Scientist: This site asks a binder to cover exposed hydrophobic side chains while fitting among histidines, aspartates and arginines, many of them on loops. The target is an archaeal hydroxyacylglutathione hydrolase, and the design is a 69-residue minibinder.

The target sequence is: MTIHKLAENLWQIDFSLFGSCVYLFKYKKKNILVDTGAKWNFLELKKSLEELKTPAEKIDLVILTHGHFDHVGNISLFKNAKIYGSDKDFSRKENILDIKELNLPGVVLIETPGHSKGGVCLWFPKEKILFSGDTLFHRGIIGRTDIPGSNPSDMRKSLEKLTKLDFKILCPCHI

The starting binder is: DEERELRRFRRAYKGFRLFLYRGSLLRLLGIPLGRNYRRAYREYKRAERVVRRYFKKHGFDFEQLRNSD

Colleague: All structures and binding effects here are model predictions, not experimental findings. At the start, the binder's first helix runs from target Ser16 and Phe18 across to Ile142 and Arg156. Its second helix meets target Leu17 and Trp40, and its third lies by target His68, Phe69 and Arg144.

Scientist: Were the binder to carry D69I, in its terminal loop, how would it fare against the starting design?

Colleague: Far better, by prediction, so this variant becomes the current lead. Binder Asp69 hydrogen-bonds to target His174, but puts a negative charge near target Asp70 and Asp134. Ile69 only grazes its target neighbours, so the gain probably comes more from relieving repulsion than from packing at that spot. Elsewhere, binder Tyr21 gains contact with target His174, while binder Ser24 loses its hydrogen bond to the backbone of target Thr145.

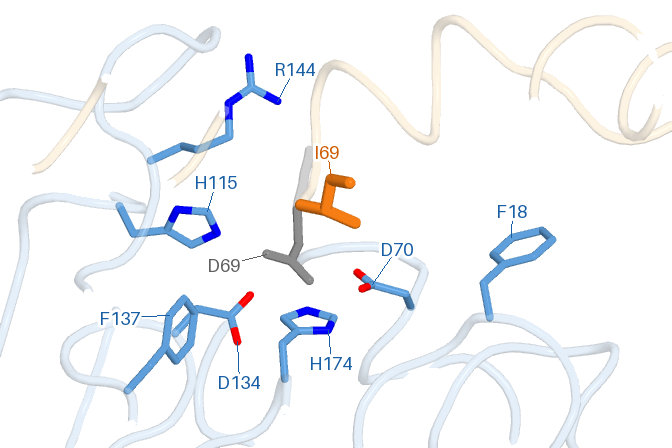
D69I is shown with the old side chain in gray, the new one in orange, and target residues including Asp70, Asp134 and His174 in blue. The close-ups each come from a single predicted structure, whose polar contacts are dashed; the description keeps to bonds found in a majority of the models.

Scientist: Suppose L25V were present in the first helix. Would the binder be poorer?

Colleague: No, it is predicted to be about as good, and the current lead stays. Binder Leu25 brushes target Gly140, Ile141 and Ile142, whereas valine rests against Ile141. Binder Ser24 and Leu28 also pick up contacts, without evident benefit.

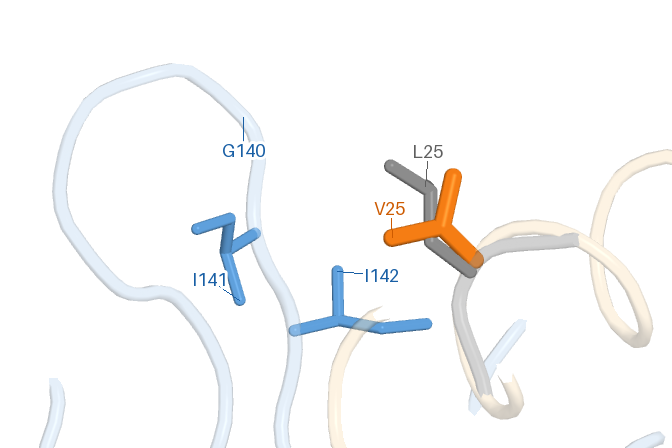
L25V is shown beside target Gly140, Ile141 and Ile142.

Scientist: Is Y21R, in the same helix, enhancing, neutral or detrimental for affinity?

Colleague: Detrimental in the model, so Tyr21 stays. Its ring lies against target Phe137, Ile141, Arg144 and His174. Arginine keeps these contacts except Arg144, and binder Ser24 trades packing for a hydrogen bond. A flexible cation probably suits this partly hydrophobic patch, beside a target arginine, less well than a ring.

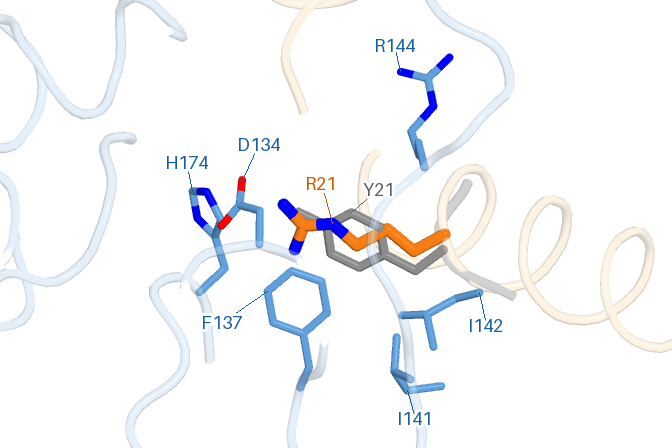
Y21R is shown with target Phe137, Ile141, Arg144 and His174.

Scientist: Does combining F60M, in the loop after the second helix, with R66L, in the third helix, weaken or strengthen association?

Colleague: It weakens the predicted association, and neither replacement is kept. Binder Phe60 spans target Leu17, Phe18 and Trp40, while methionine reaches only Trp40. Binder Leu66 preserves the backbone hydrogen bond to target Arg144 and removes a like charge beside it. Packing also shifts elsewhere, and this variant alone cannot separate the replacements.

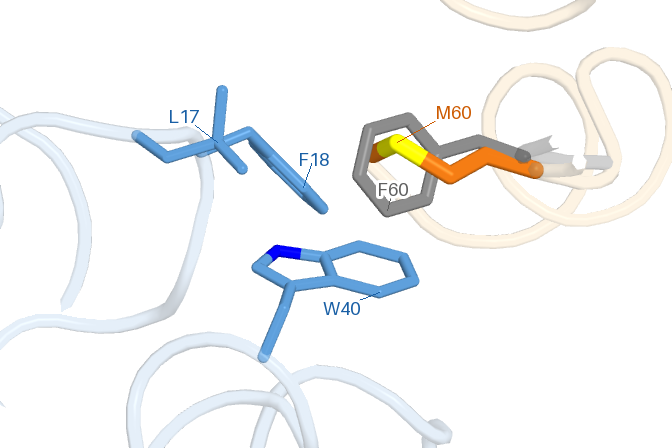
F60M is shown with target Leu17, Phe18 and Trp40.

Scientist: With Y54S in the second helix and S68H in the third, how would the binder compare with the current lead?

Colleague: It is expected to fare far worse, so both are left behind. Binder Tyr54 leans on target Leu17. Binder Ser68 fits against target His68 and Phe69, with backbone hydrogen bonds to target His68 and His115. The variant has no reliably modelled binding position. Lost aromatic packing, crowding by histidine, or both could be responsible.

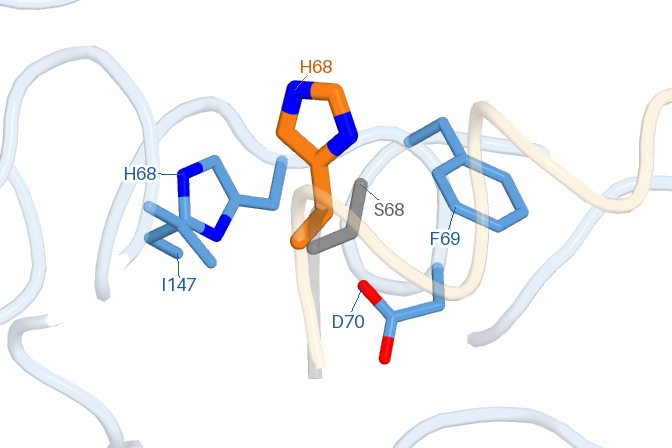
S68H is shown with target His68, Phe69, Asp70 and Ile147.

Scientist: Suppose the first helix had L20F. Would that make a poorer binder?

Colleague: Yes, a far poorer one by prediction, so Leu20 remains. Both side chains contact target Arg144, and the only other change is that binder Arg66 no longer sits close to that residue's charge. These contacts do not explain so large a drop.

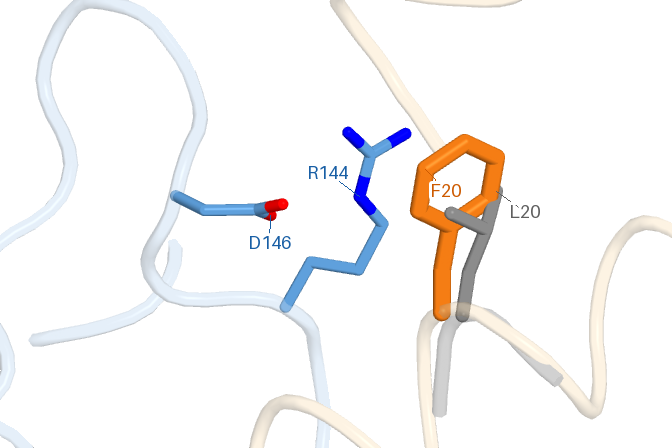
L20F is shown beside target Arg144 and Asp146.

Scientist: How would you classify the effect of R66L alone?

Colleague: Neutral for computed affinity, and it is not carried forward. The backbone hydrogen bond to target Arg144 survives, and removing the neighbouring positive charge brings no evident gain. This suggests that F60M accounts for the loss when the two are paired.

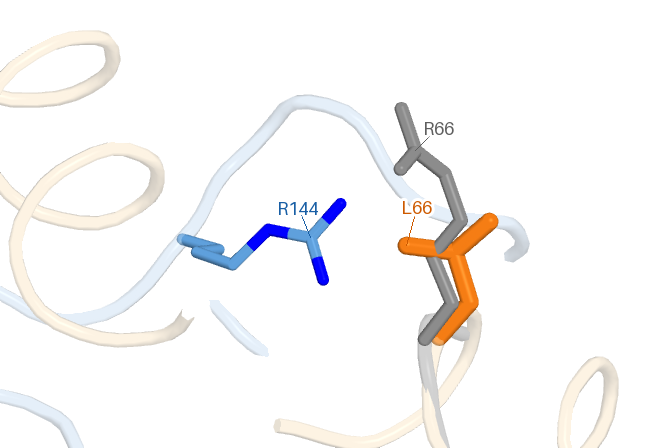
R66L is shown beside target Arg144.

Scientist: Does L20A weaken or strengthen the association?

Colleague: It greatly weakens the predicted association, and Leu20 is retained. With alanine, the binder cannot be placed on the target with confidence. A methyl group is probably too short to replace leucine's contact with target Arg144. Since phenylalanine also fares badly, the position seems to need a particular size and shape.

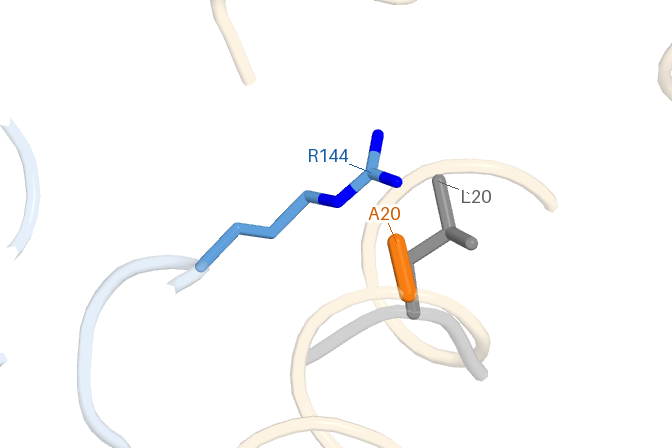
L20A is shown beside target Arg144.

Scientist: Were the binder to carry Y21F, how would it fare?

Colleague: On par with the current lead in the predictions, so nothing changes. Phenylalanine keeps tyrosine's contacts with target Phe137, Ile141, Arg144 and His174. Taken with Y21R, this implies that the ring matters and the hydroxyl is dispensable.

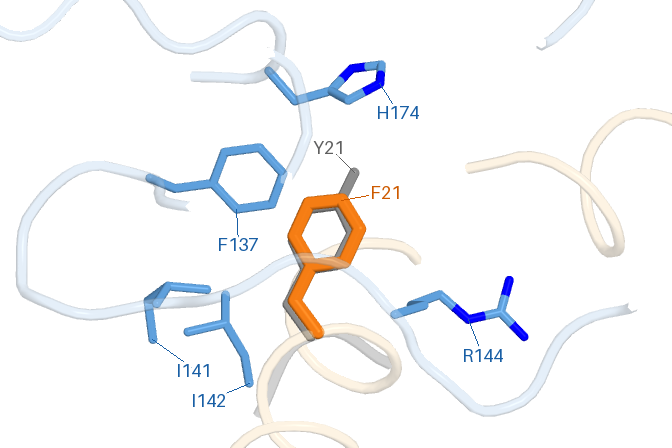
Y21F is shown with target Phe137, Ile141, Arg144 and His174.

Scientist: Suppose Q64P were present in the third helix. Would binding suffer?

Colleague: Yes, predicted binding is far poorer, so Gln64 stays. Glutamine lies against target Phe69, while the proline variant has no dependable bound arrangement. Proline lacks the amide hydrogen used in helical hydrogen bonding, so it may distort a segment that presents several interface residues.

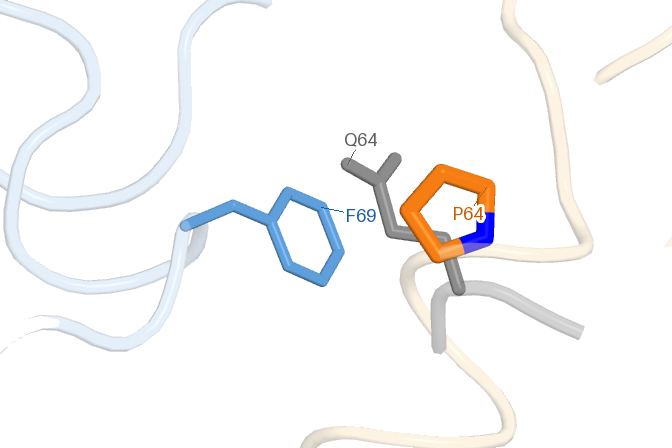
Q64P is shown beside target Phe69.

Scientist: Is F9W, in the first helix, enhancing, neutral or detrimental?

Colleague: Strongly detrimental to modelled affinity, and Phe9 is kept. Either ring contacts target Leu17 and Phe18, but with tryptophan, binder Phe60 loses its contact with target Phe18. The larger ring may disturb how the binder's side chains share this patch.

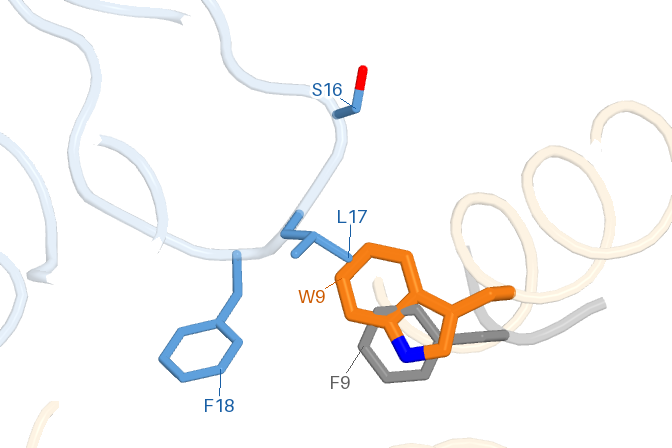
F9W is shown with target Ser16, Leu17 and Phe18.

Scientist: Does L6M, a turn earlier, weaken or strengthen association?

Colleague: It is predicted to do neither, so the current lead stands. Binder Leu6 only skims target Ser16 and Leu17. Methionine makes fuller contact with Leu17, but this position seems to contribute little either way.

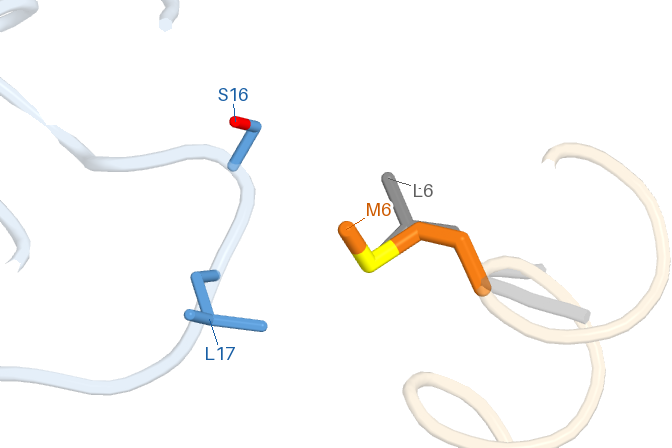
L6M is shown beside target Ser16 and Leu17.

Scientist: How would a binder carrying R66Y fare against the current lead?

Colleague: Better, by prediction, and R66Y joins D69I in the current lead. Binder Arg66 places a like charge by target Arg144. Tyrosine keeps the backbone hydrogen bond to that residue, adds another hydrogen bond and packs against it. Leucine also removes the charge but gains nothing, so the added contacts are the likelier explanation.

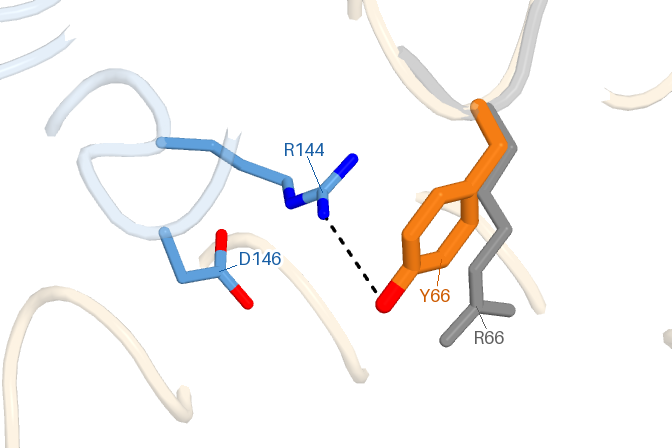
R66Y is shown beside target Arg144 and Asp146.

Scientist: Suppose S24N in the first helix came with A40R in the second. Would the binder be poorer?

Colleague: No, it is expected to bind about as well, and neither is adopted. Binder Ser24 touches target Ile142. Asparagine instead meets target Arg144 and hydrogen-bonds to Thr145 and to the backbones of Gly143 and Thr145. Binder position 40 makes no consistent target contact with either side chain.

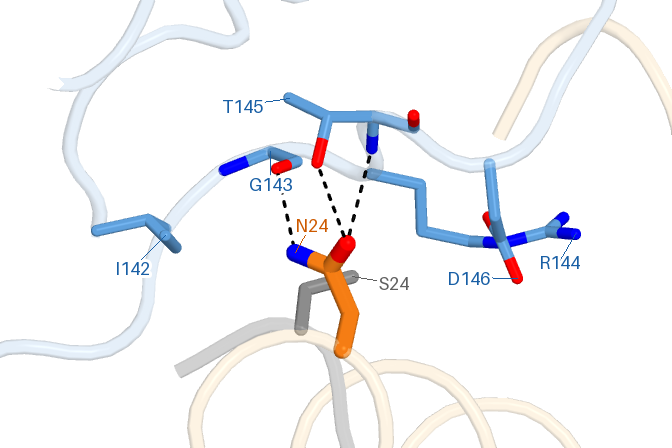
S24N is shown with target Ile142, Gly143, Arg144 and Thr145.

Scientist: How would you classify L28Q, late in the first helix?

Colleague: Neutral in the model, so Leu28 stays. Both side chains contact target Ile142 and Arg156. Glutamine adds contact with target Met155 and a hydrogen bond to the backbone of target Pro152, but the binder's backbone bond to Arg156 disappears. The gains and loss may offset each other.

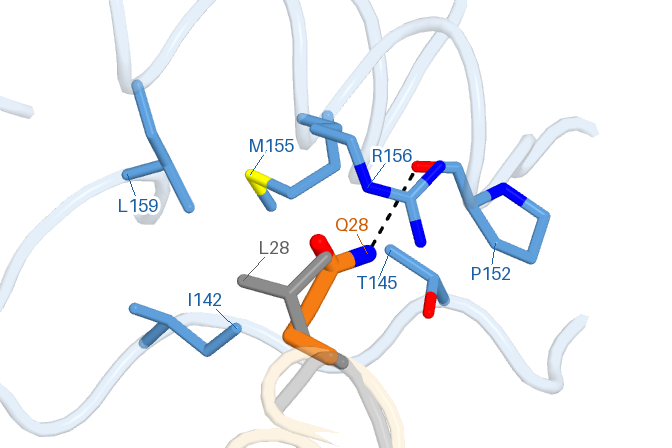
L28Q is shown with target Ile142, Pro152, Met155 and Arg156.

Scientist: Does S24N by itself weaken or strengthen association?

Colleague: Neither, as computed, and Ser24 remains. Asparagine again exchanges contact with target Ile142 for packing against Arg144 and hydrogen bonds to Gly143 and Thr145. Polar groups must give up water to form such bonds, which may explain why they bring no net gain.

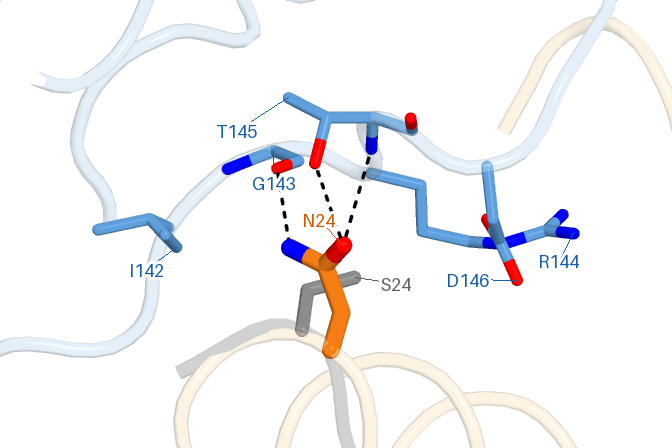
S24N is shown beside the target stretch from Ile142 to Asp146.

Scientist: Were the binder to carry G23R in the first helix and F55L in the second, how would it fare?

Colleague: It is predicted to bind better, and both replacements enter the current lead. Binder Gly23 has no stable target contact, whereas arginine forms a salt bridge with target Asp146. Binder position 55 contacts target Phe18 as either phenylalanine or leucine. The salt bridge is a plausible cause, and replacing glycine may steady the helix, but no variant isolates either replacement.

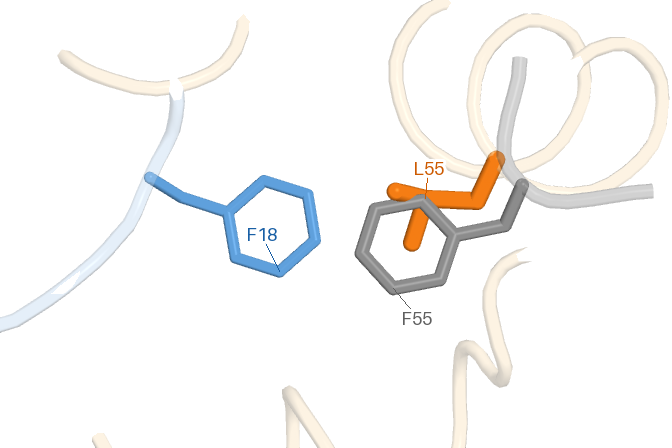
F55L is shown beside target Phe18.

Scientist: Suppose S24L and L28Y were both present in the first helix. Would the binder be poorer?

Colleague: Yes, poorer by prediction, so neither is kept. Binder Leu24 contacts target Arg144 in place of Ile142. Binder Tyr28 keeps leucine's contacts and also reaches target Leu159. However, binder Arg23 loses its salt bridge, and binder Tyr21 loses contact with target His174. The added bulk may shift the helix, though the share of each replacement is unclear.

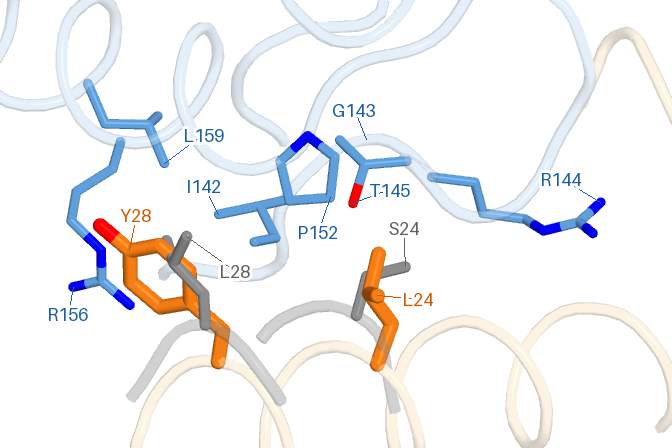
S24L and L28Y are shown with target Ile142, Arg144, Arg156 and Leu159.

Scientist: Which design comes out best overall?

Colleague: The one carrying G23R, F55L, R66Y and D69I. It is predicted to bind far better than the start, with a confidently modelled interface.

Its sequence is: DEERELRRFRRAYKGFRLFLYRRSLLRLLGIPLGRNYRRAYREYKRAERVVRRYLKKHGFDFEQLYNSI

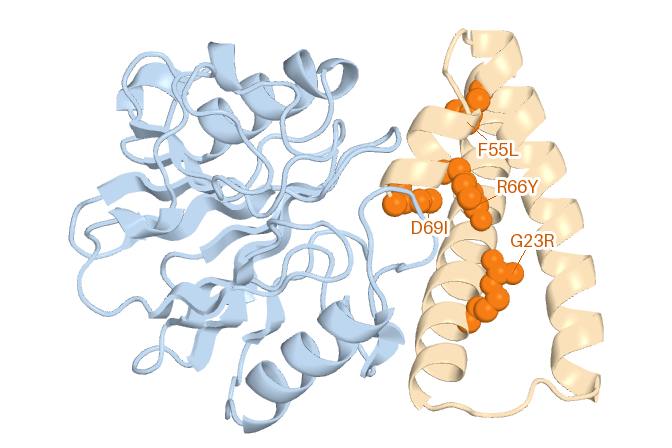
The final complex is shown with the target in pale blue, the binder in pale orange, and the side chains changed by G23R, F55L, R66Y and D69I as orange spheres.

Scientist: What does this target want from a binder?

Colleague: The predictions favor well-fitted hydrophobic cover over target Leu17, Phe18 and Trp40, with phenylalanine at binder positions 9 and 60, alongside Tyr54 and Leu55. Around target Arg144, they favor leucine at binder position 20, an aromatic ring at 21, and a tyrosine at 66 that both packs and hydrogen-bonds. Near target Asp70 and Asp134, they prefer uncharged isoleucine to aspartate at binder position 69. Binder Arg23, facing target Asp146, is favored at least together with Leu55.

They disfavor proline at binder position 64, tryptophan at 9, arginine at 21, and alanine or phenylalanine at 20, as well as Y54S with S68H and added bulk at 24 and 28 together. Binder positions 6, 24, 25 and 28 each tolerate a modest replacement, but extra contacts there do not improve predicted binding.